# Reshaping an antibody interface against a putative bacterial nuclease

The target was a putative flap endonuclease-1-like 5' DNA nuclease from Xanthomonadaceae, possibly a single domain of it: MPFATHERERLLAAHGVGPTVIARLEQIGYHTFADLAQATPADINAQIAAMLGTTCWRNSPQARTAIANAIAVAQAQSPNTSSKKSSIIR

The starting antibody Fv was: VH: EVQLVQSGAEVKKPGASVKVSCKASGYTFTFYMIHWVRQAPGQGLEWIGYINPKGGYTTYRRKFQGRVTMTADTSTSTVYMELSSLRSEDTAVYYCARMFISFDDDARSYWGQGTLVTVSS VL: DVQVTQSPSSLSASVGDRVTITCRSSQSVKDFFGFDLLSWYLHKPGKAPQLLIYEASNRASGVPDRFSGSGSGTDFTLTISSLQPEDFATYYCQQTDNPPMTFGQGTKVEIK

The site was largely helical and involved two stretches of the target, Thr20 to His31 and Asp43 to Ala63. Antibody residues are marked VH or VL and numbered sequentially along each chain. All structures and binding outcomes were computed by a model rather than measured. Each design was made from, and compared with, the current lead, initially the starting Fv.

## CDR-H2 and the VL contacts

The first design changed VH Tyr57 to Asn and VL Phe33 to Asn. The tyrosine had hydrogen-bonded to the target's Glu26 backbone and covered Gln27, Ile28, Gly29 and His31, while the phenylalanine lay against target Trp57, Gln62 and Ala63. The pair was predicted to be damaging. No reliable pose emerged; lost aromatic surface was a plausible cause, though neither mutation could be blamed alone.

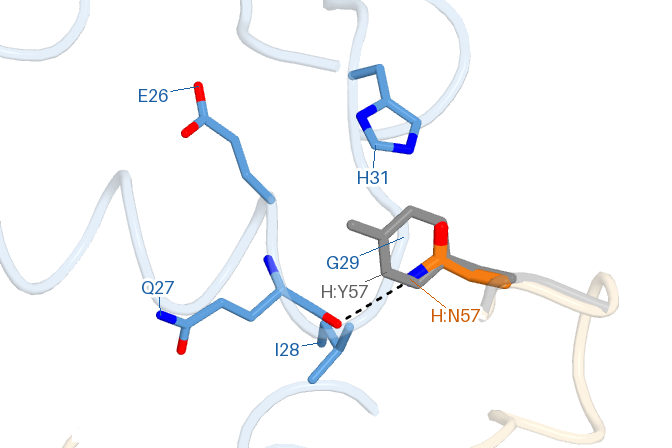
VH Tyr57 to Asn near target Glu26 to Gly29 and His31, with the old side chain gray, the new one orange and target residues blue. The close-ups each come from a single predicted structure, whose polar contacts are dashed; a bond that most other predictions lack is treated as absent in the text.

Next came VL Thr96 to Val, in CDR-L3. The threonine had touched target Leu52 and hydrogen-bonded to its backbone. Predicted binding was far weaker, and the model could not place the complex confidently. Valine has nearly threonine's shape but no hydroxyl, which suggested that the hydrogen bond mattered.

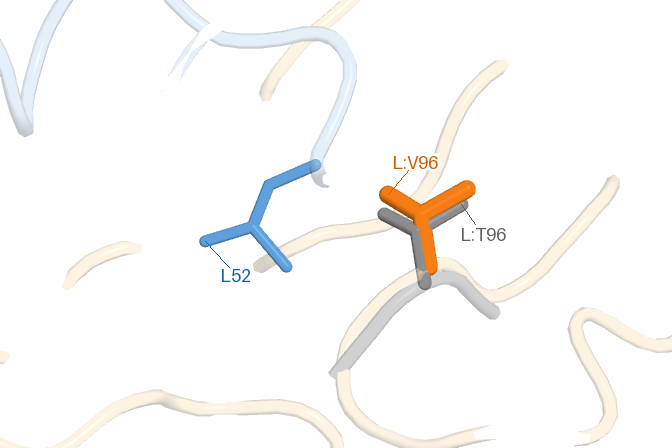
VL Thr96 to Val beside target Leu52.

VL Tyr54 to His altered a framework residue that only grazed target Gly53 and Thr55. The mutation was predicted to be tolerated, but was not kept. Histidine still brushed target Gly53, so there was probably little contact to gain or lose.

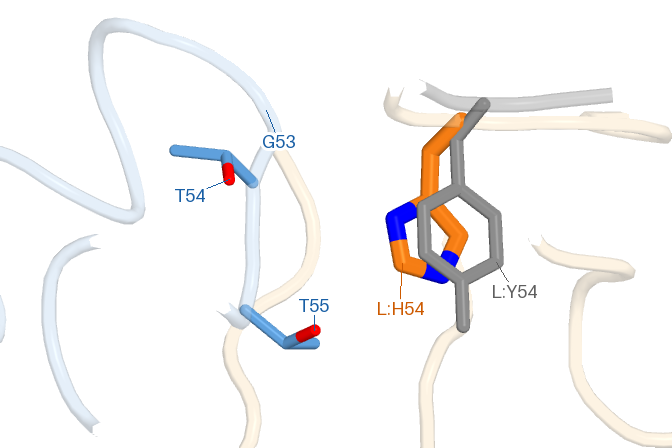
VL Tyr54 to His near target Gly53, Thr54 and Thr55.

VH Tyr50 to Ser replaced a ring that rested on target Met51 and hydrogen-bonded to the target's Gln27 backbone. This design was less likely to bind, by the model. Its pose was uncertain, but serine was presumably too short to do both jobs.

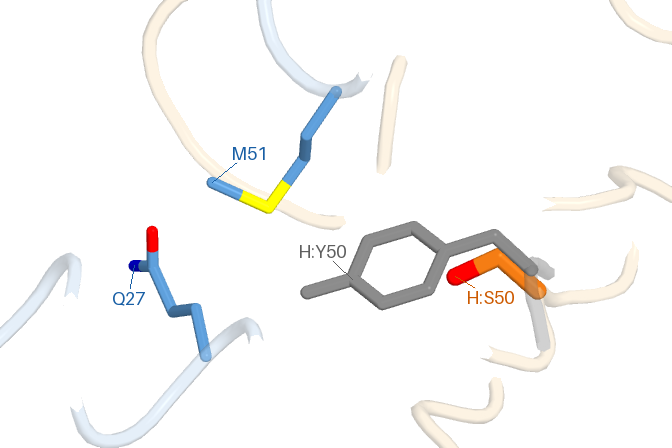
VH Tyr50 to Ser with target Gln27 and Met51.

VH Lys54, which formed a salt bridge with target Asp43, was changed to Leu. The model predicted weaker binding and gave no dependable pose. A branched hydrocarbon may have suited this polar patch less well than a flexible, positively charged side chain.

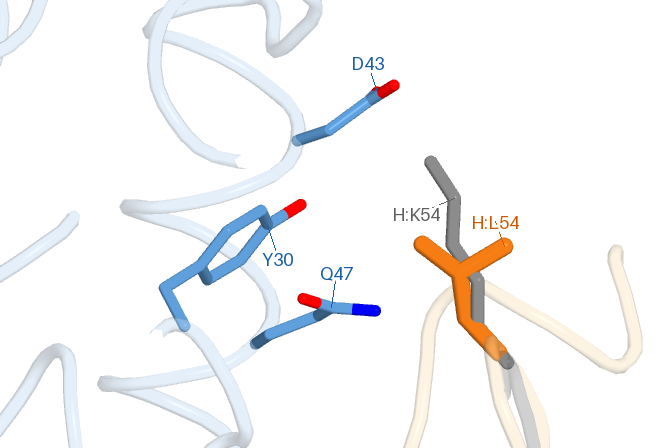
VH Lys54 to Leu near target Tyr30, Asp43 and Gln47.

VH Tyr50 to Glu revisited the residue spanning target Gln27 and Met51. It was predicted to be severely damaging. With no trustworthy structure, the likely explanation was that glutamate both removed the ring and put a negative charge beside methionine and a backbone carbonyl.

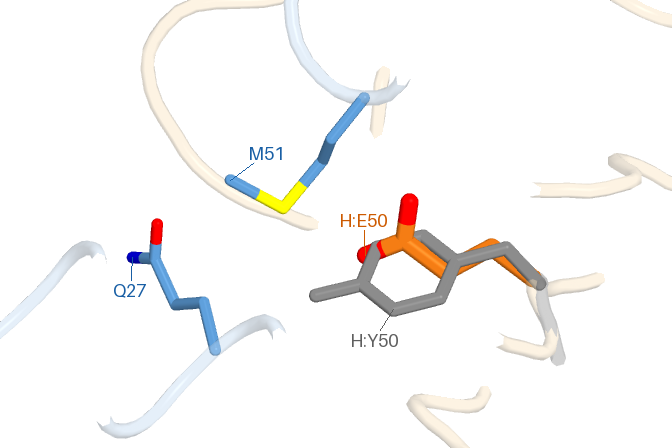
VH Tyr50 to Glu, laid onto the earlier design's pose, with target Gln27 and Met51.

## Around the target's Ala49 to Ala63 stretch

In CDR-H3, VH Phe100 to Tyr added a hydroxyl to a ring lying against target Ala49, Ala50 and Arg58. The design was predicted to bind more weakly. Its geometry remained unresolved, though the hydroxyl may have lacked room or a bonding partner.

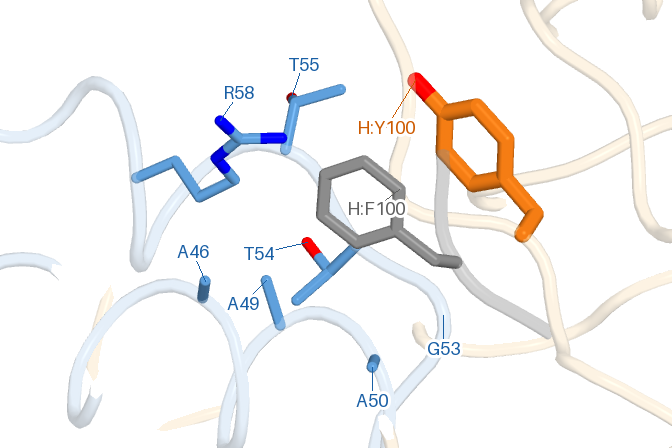
VH Phe100 to Tyr amid target residues including Ala49, Ala50 and Arg58.

VH Tyr57 to His and VL Phe33 to Trp returned to the rings near target Ile28 and Trp57, respectively. Predicted binding was about the same, and the current lead stayed. Histidine bonded to the target's Gln27 backbone and touched Ile28 and Gly29, while tryptophan kept the phenylalanine's contacts and added target Cys56. Compared with the asparagine pair, this suggested that a ring was useful at one or both positions.

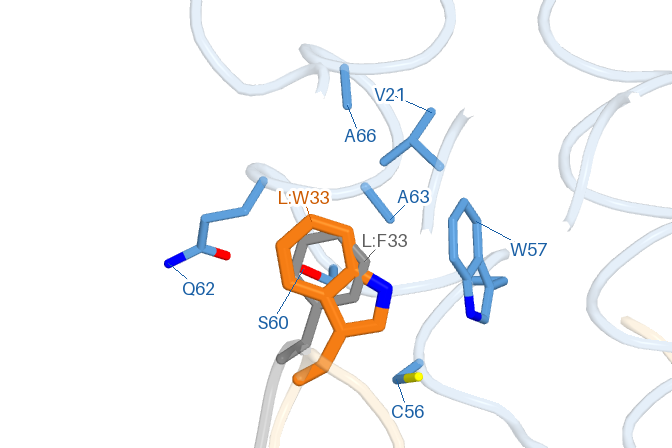
VL Phe33 to Trp with target residues including Cys56, Trp57, Gln62 and Ala63.

VH Met33 to Val shortened a CDR-H1 side chain that touched target Ile28 and Met51. The mutation was predicted to be advantageous, and this design became the current lead. Valine retained only target Met51, but VH His35 now met that residue and bonded to its backbone, and VL Asp31 bonded to target Trp57. The smaller residue may have let its neighbors settle closer, outweighing lost contacts from VH Tyr57 to target Glu26 and VH Ile101 to target Gly53.

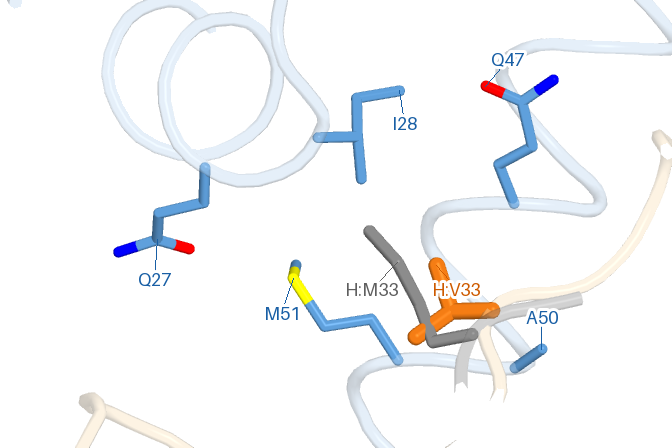
VH Met33 to Val near target residues including Ile28, Ala50 and Met51.

VL Thr96 to Tyr changed the residue that held target Leu52 through packing and a backbone hydrogen bond. By the model, binding became far less likely, with no well-defined pose. Tyrosine carries its hydroxyl much farther out, so together with the valine result this pointed to a need for both small size and a hydroxyl.

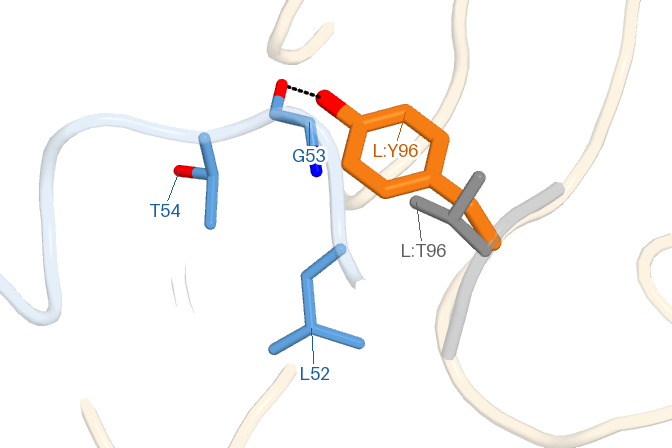
VL Thr96 to Tyr beside target Leu52, Gly53 and Thr54.

In CDR-L1, VL Phe35 to Thr replaced a ring resting on target Cys56. Tighter binding was predicted, and the mutation was carried forward. Threonine kept that contact, VL Phe33 also reached target Cys56, and VL Asp31 gained a salt bridge with target Arg24. Removing bulk probably helped the whole loop fit.

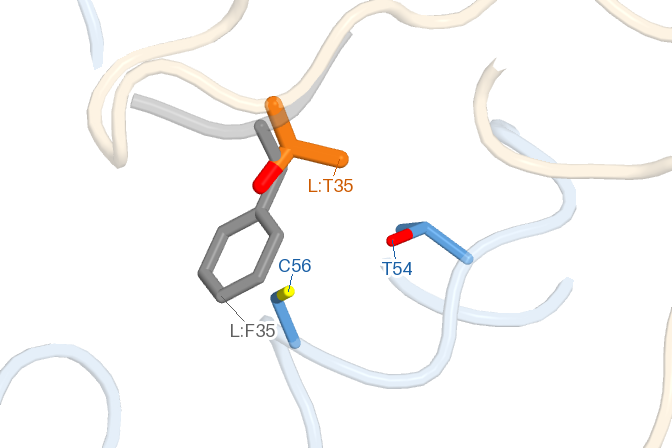
VL Phe35 to Thr with target Thr54 and Cys56.

VH Ser102 to Trp enlarged a CDR-H3 residue that only skimmed target Arg58. It was predicted to be damaging. Tryptophan reached target Thr55, but VH His35 lost its bond to the target's Met51 backbone, suggesting that the extra bulk disturbed the fit elsewhere.

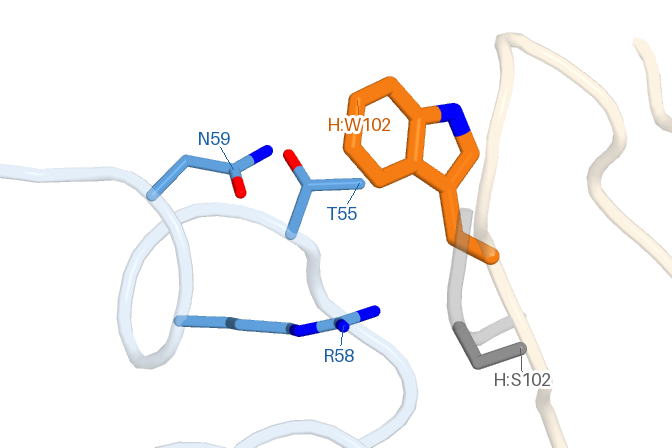
VH Ser102 to Trp near target Thr55, Arg58 and Asn59.

## The polar patches at target Arg24 and Asp43

VH Gly55 to Asn was combined with VL Asp97 to His. The glycine had made no steady contact, while the aspartate held target Arg24 through a salt bridge and a hydrogen bond from its own backbone. This design was predicted to bind more tightly and became the current lead.

The new asparagine bonded to the target's Ile28 backbone. Histidine kept only the backbone bond, but VL Asn98 gained hydrogen bonds to target Arg24 and Gln27. Elsewhere, VH Thr30 lost its bond to target Gln47, and VH Lys54 its salt bridge with target Asp43. The new hydrogen bonds may have outweighed these losses, but the credit could not be divided between the mutations.

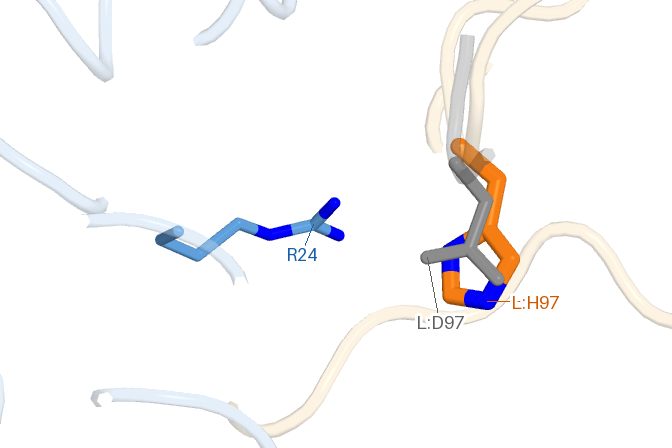
VL Asp97 to His beside target Arg24.

VH Phe31 to Thr exchanged a CDR-H1 ring that lay against target Asp43. The model rated this design more likely to bind, making it the current lead. Threonine made only glancing contact with target Asp43, Ala46 and Gln47. The contacts did not explain the gain, although a small polar residue may sit more comfortably beside a carboxylate.

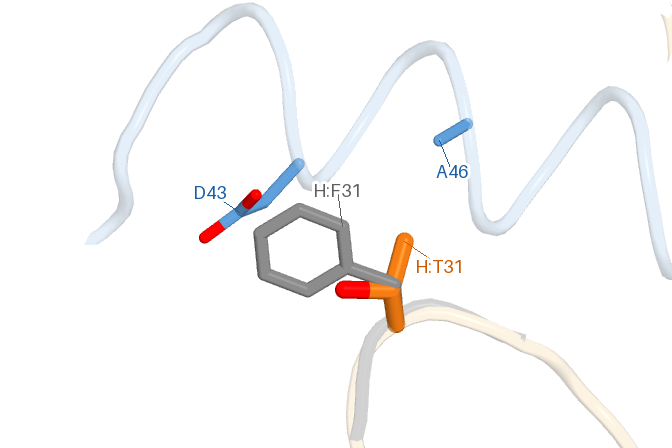
VH Phe31 to Thr near target Asp43 and Ala46.

## CDR-H3 and the surrounding loops

One design combined VH Val33 to Ile, VH Phe100 to Gly and VL His97 to Asp. The valine had touched target Met51, the phenylalanine by now lay along target Gly53 to Thr55, and the histidine's backbone bonded to target Arg24. The combination was predicted to be damaging.

Isoleucine added target Ile28, glycine bonded backbone to backbone with target Ala50, and aspartate restored its salt bridge. However, VL Asn98 lost its hydrogen bonds and VL Phe32 left target Trp57. Those losses may have dominated, though no single mutation was isolated.

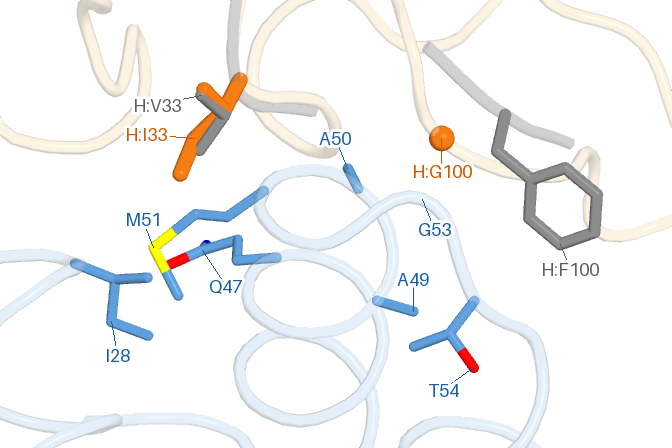
VH Val33 to Ile and VH Phe100 to Gly with target residues including Ile28, Ala50 and Met51.

Another combined VH Phe100 to Ala, VH Ile101 to Ser and VL Phe32 to Ile. The VH ring had covered target Gly53 to Thr55, the isoleucine had no steady partner, and the VL ring touched target Thr20, Val21, Trp57 and Gln62. Together they were predicted to be advantageous, and all entered the current lead.

Alanine bonded backbone to backbone with target Thr54, serine met target Ala49 and Ala50, and VH Met99 reached target Gly53. VL Ile32 retained target Thr20 and Trp57. Smaller side chains may have let CDR-H3 reseat, although the VL mutation could also have contributed.

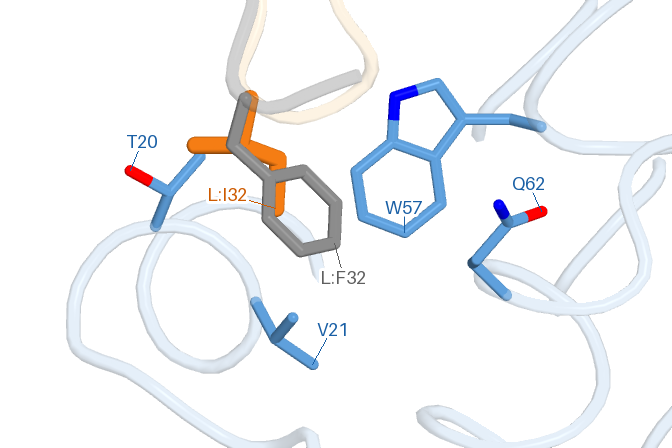
VL Phe32 to Ile near target Thr20, Val21, Trp57 and Gln62.

Within CDR-L1, VL Asp31 to Arg came with VL Phe33 to Val and VL Leu37 to Val. On the target, the aspartate had bonded to Arg24 and Trp57, the phenylalanine covered Trp57, Gln62 and Ala63, and the leucine touched Leu52 and Thr54. Much weaker binding was predicted. Arginine merely brushed target Thr20, VL Val33 touched only target Cys56, and VL Val37 only target Leu52. Charge reversal near target Arg24 and reduced packing were both plausible causes, which new contacts from VL Ile32 and VL Glu55 apparently did not offset.

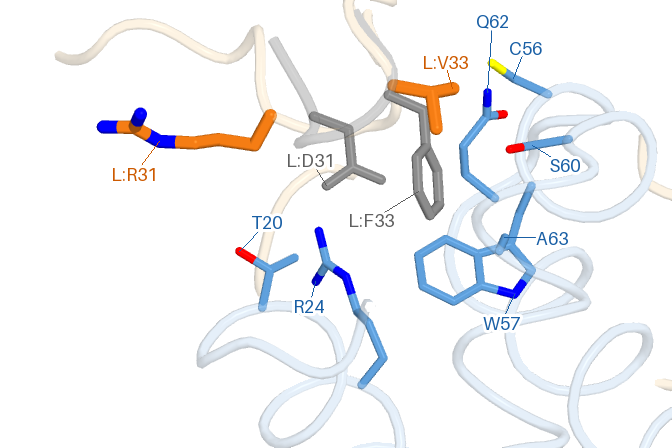
VL Phe33 to Val and VL Asp31 to Arg with target residues including Thr20, Arg24, Cys56 and Trp57.

VH Lys54 to Arg altered a residue that now rested against target Gln47. Predicted binding was essentially unchanged, so lysine stayed. Arginine lightly touched target Tyr30 and Gln47. Given the leucine result, a long, positively charged side chain seemed to suit this position even without a salt bridge.

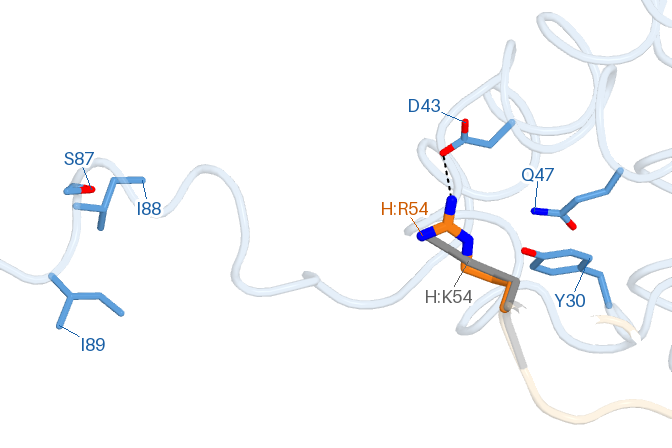
VH Lys54 to Arg near target residues including Tyr30, Asp43 and Gln47.

## The whole interface

The best design overall was: VH: EVQLVQSGAEVKKPGASVKVSCKASGYTFTTYVIHWVRQAPGQGLEWIGYINPKNGYTTYRRKFQGRVTMTADTSTSTVYMELSSLRSEDTAVYYCARMASSFDDDARSYWGQGTLVTVSS VL: DVQVTQSPSSLSASVGDRVTITCRSSQSVKDIFGTDLLSWYLHKPGKAPQLLIYEASNRASGVPDRFSGSGSGTDFTLTISSLQPEDFATYYCQQTHNPPMTFGQGTKVEIK

It carried Thr31, Val33, Asn55, Ala100 and Ser101 in VH, and Ile32, Thr35 and His97 in VL. It was predicted to bind far more tightly than the start, with a confidently modelled interface.

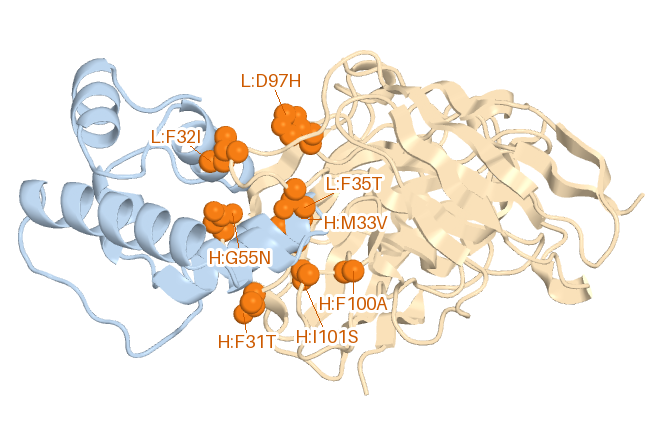
The final complex, with the target pale blue, the antibody pale orange and side chains that differ from the start as orange spheres.

The predictions favored a binder that packed around target Met51 and Leu52 while hydrogen-bonding to the target's backbone. The clearest preferences were a small hydroxyl-bearing residue at VL 96 and tyrosine at VH 50, supported by VH Val33 and VH His35. VH Asn52 and VH Asn55 supplied amides for the target's Ile28 backbone, and VL Glu55 bonded to target Thr54 and Thr55. VH 54 preferred a long, basic side chain. Rings at VH 57 and VL 33, leucine at VL 37 and an acid at VL 31 facing target Arg24 also appeared useful, although that evidence came from combined mutations.

Compact side chains were favored at VH 31, VH 33 and VL 35, and, as a group, at VH 100, VH 101 and VL 32. The predictions argued against replacing VL Thr96 or VH Tyr50, adding bulk at VH 100 or VH 102, and trimming CDR-L1's hydrophobic contacts while turning its acid into a base.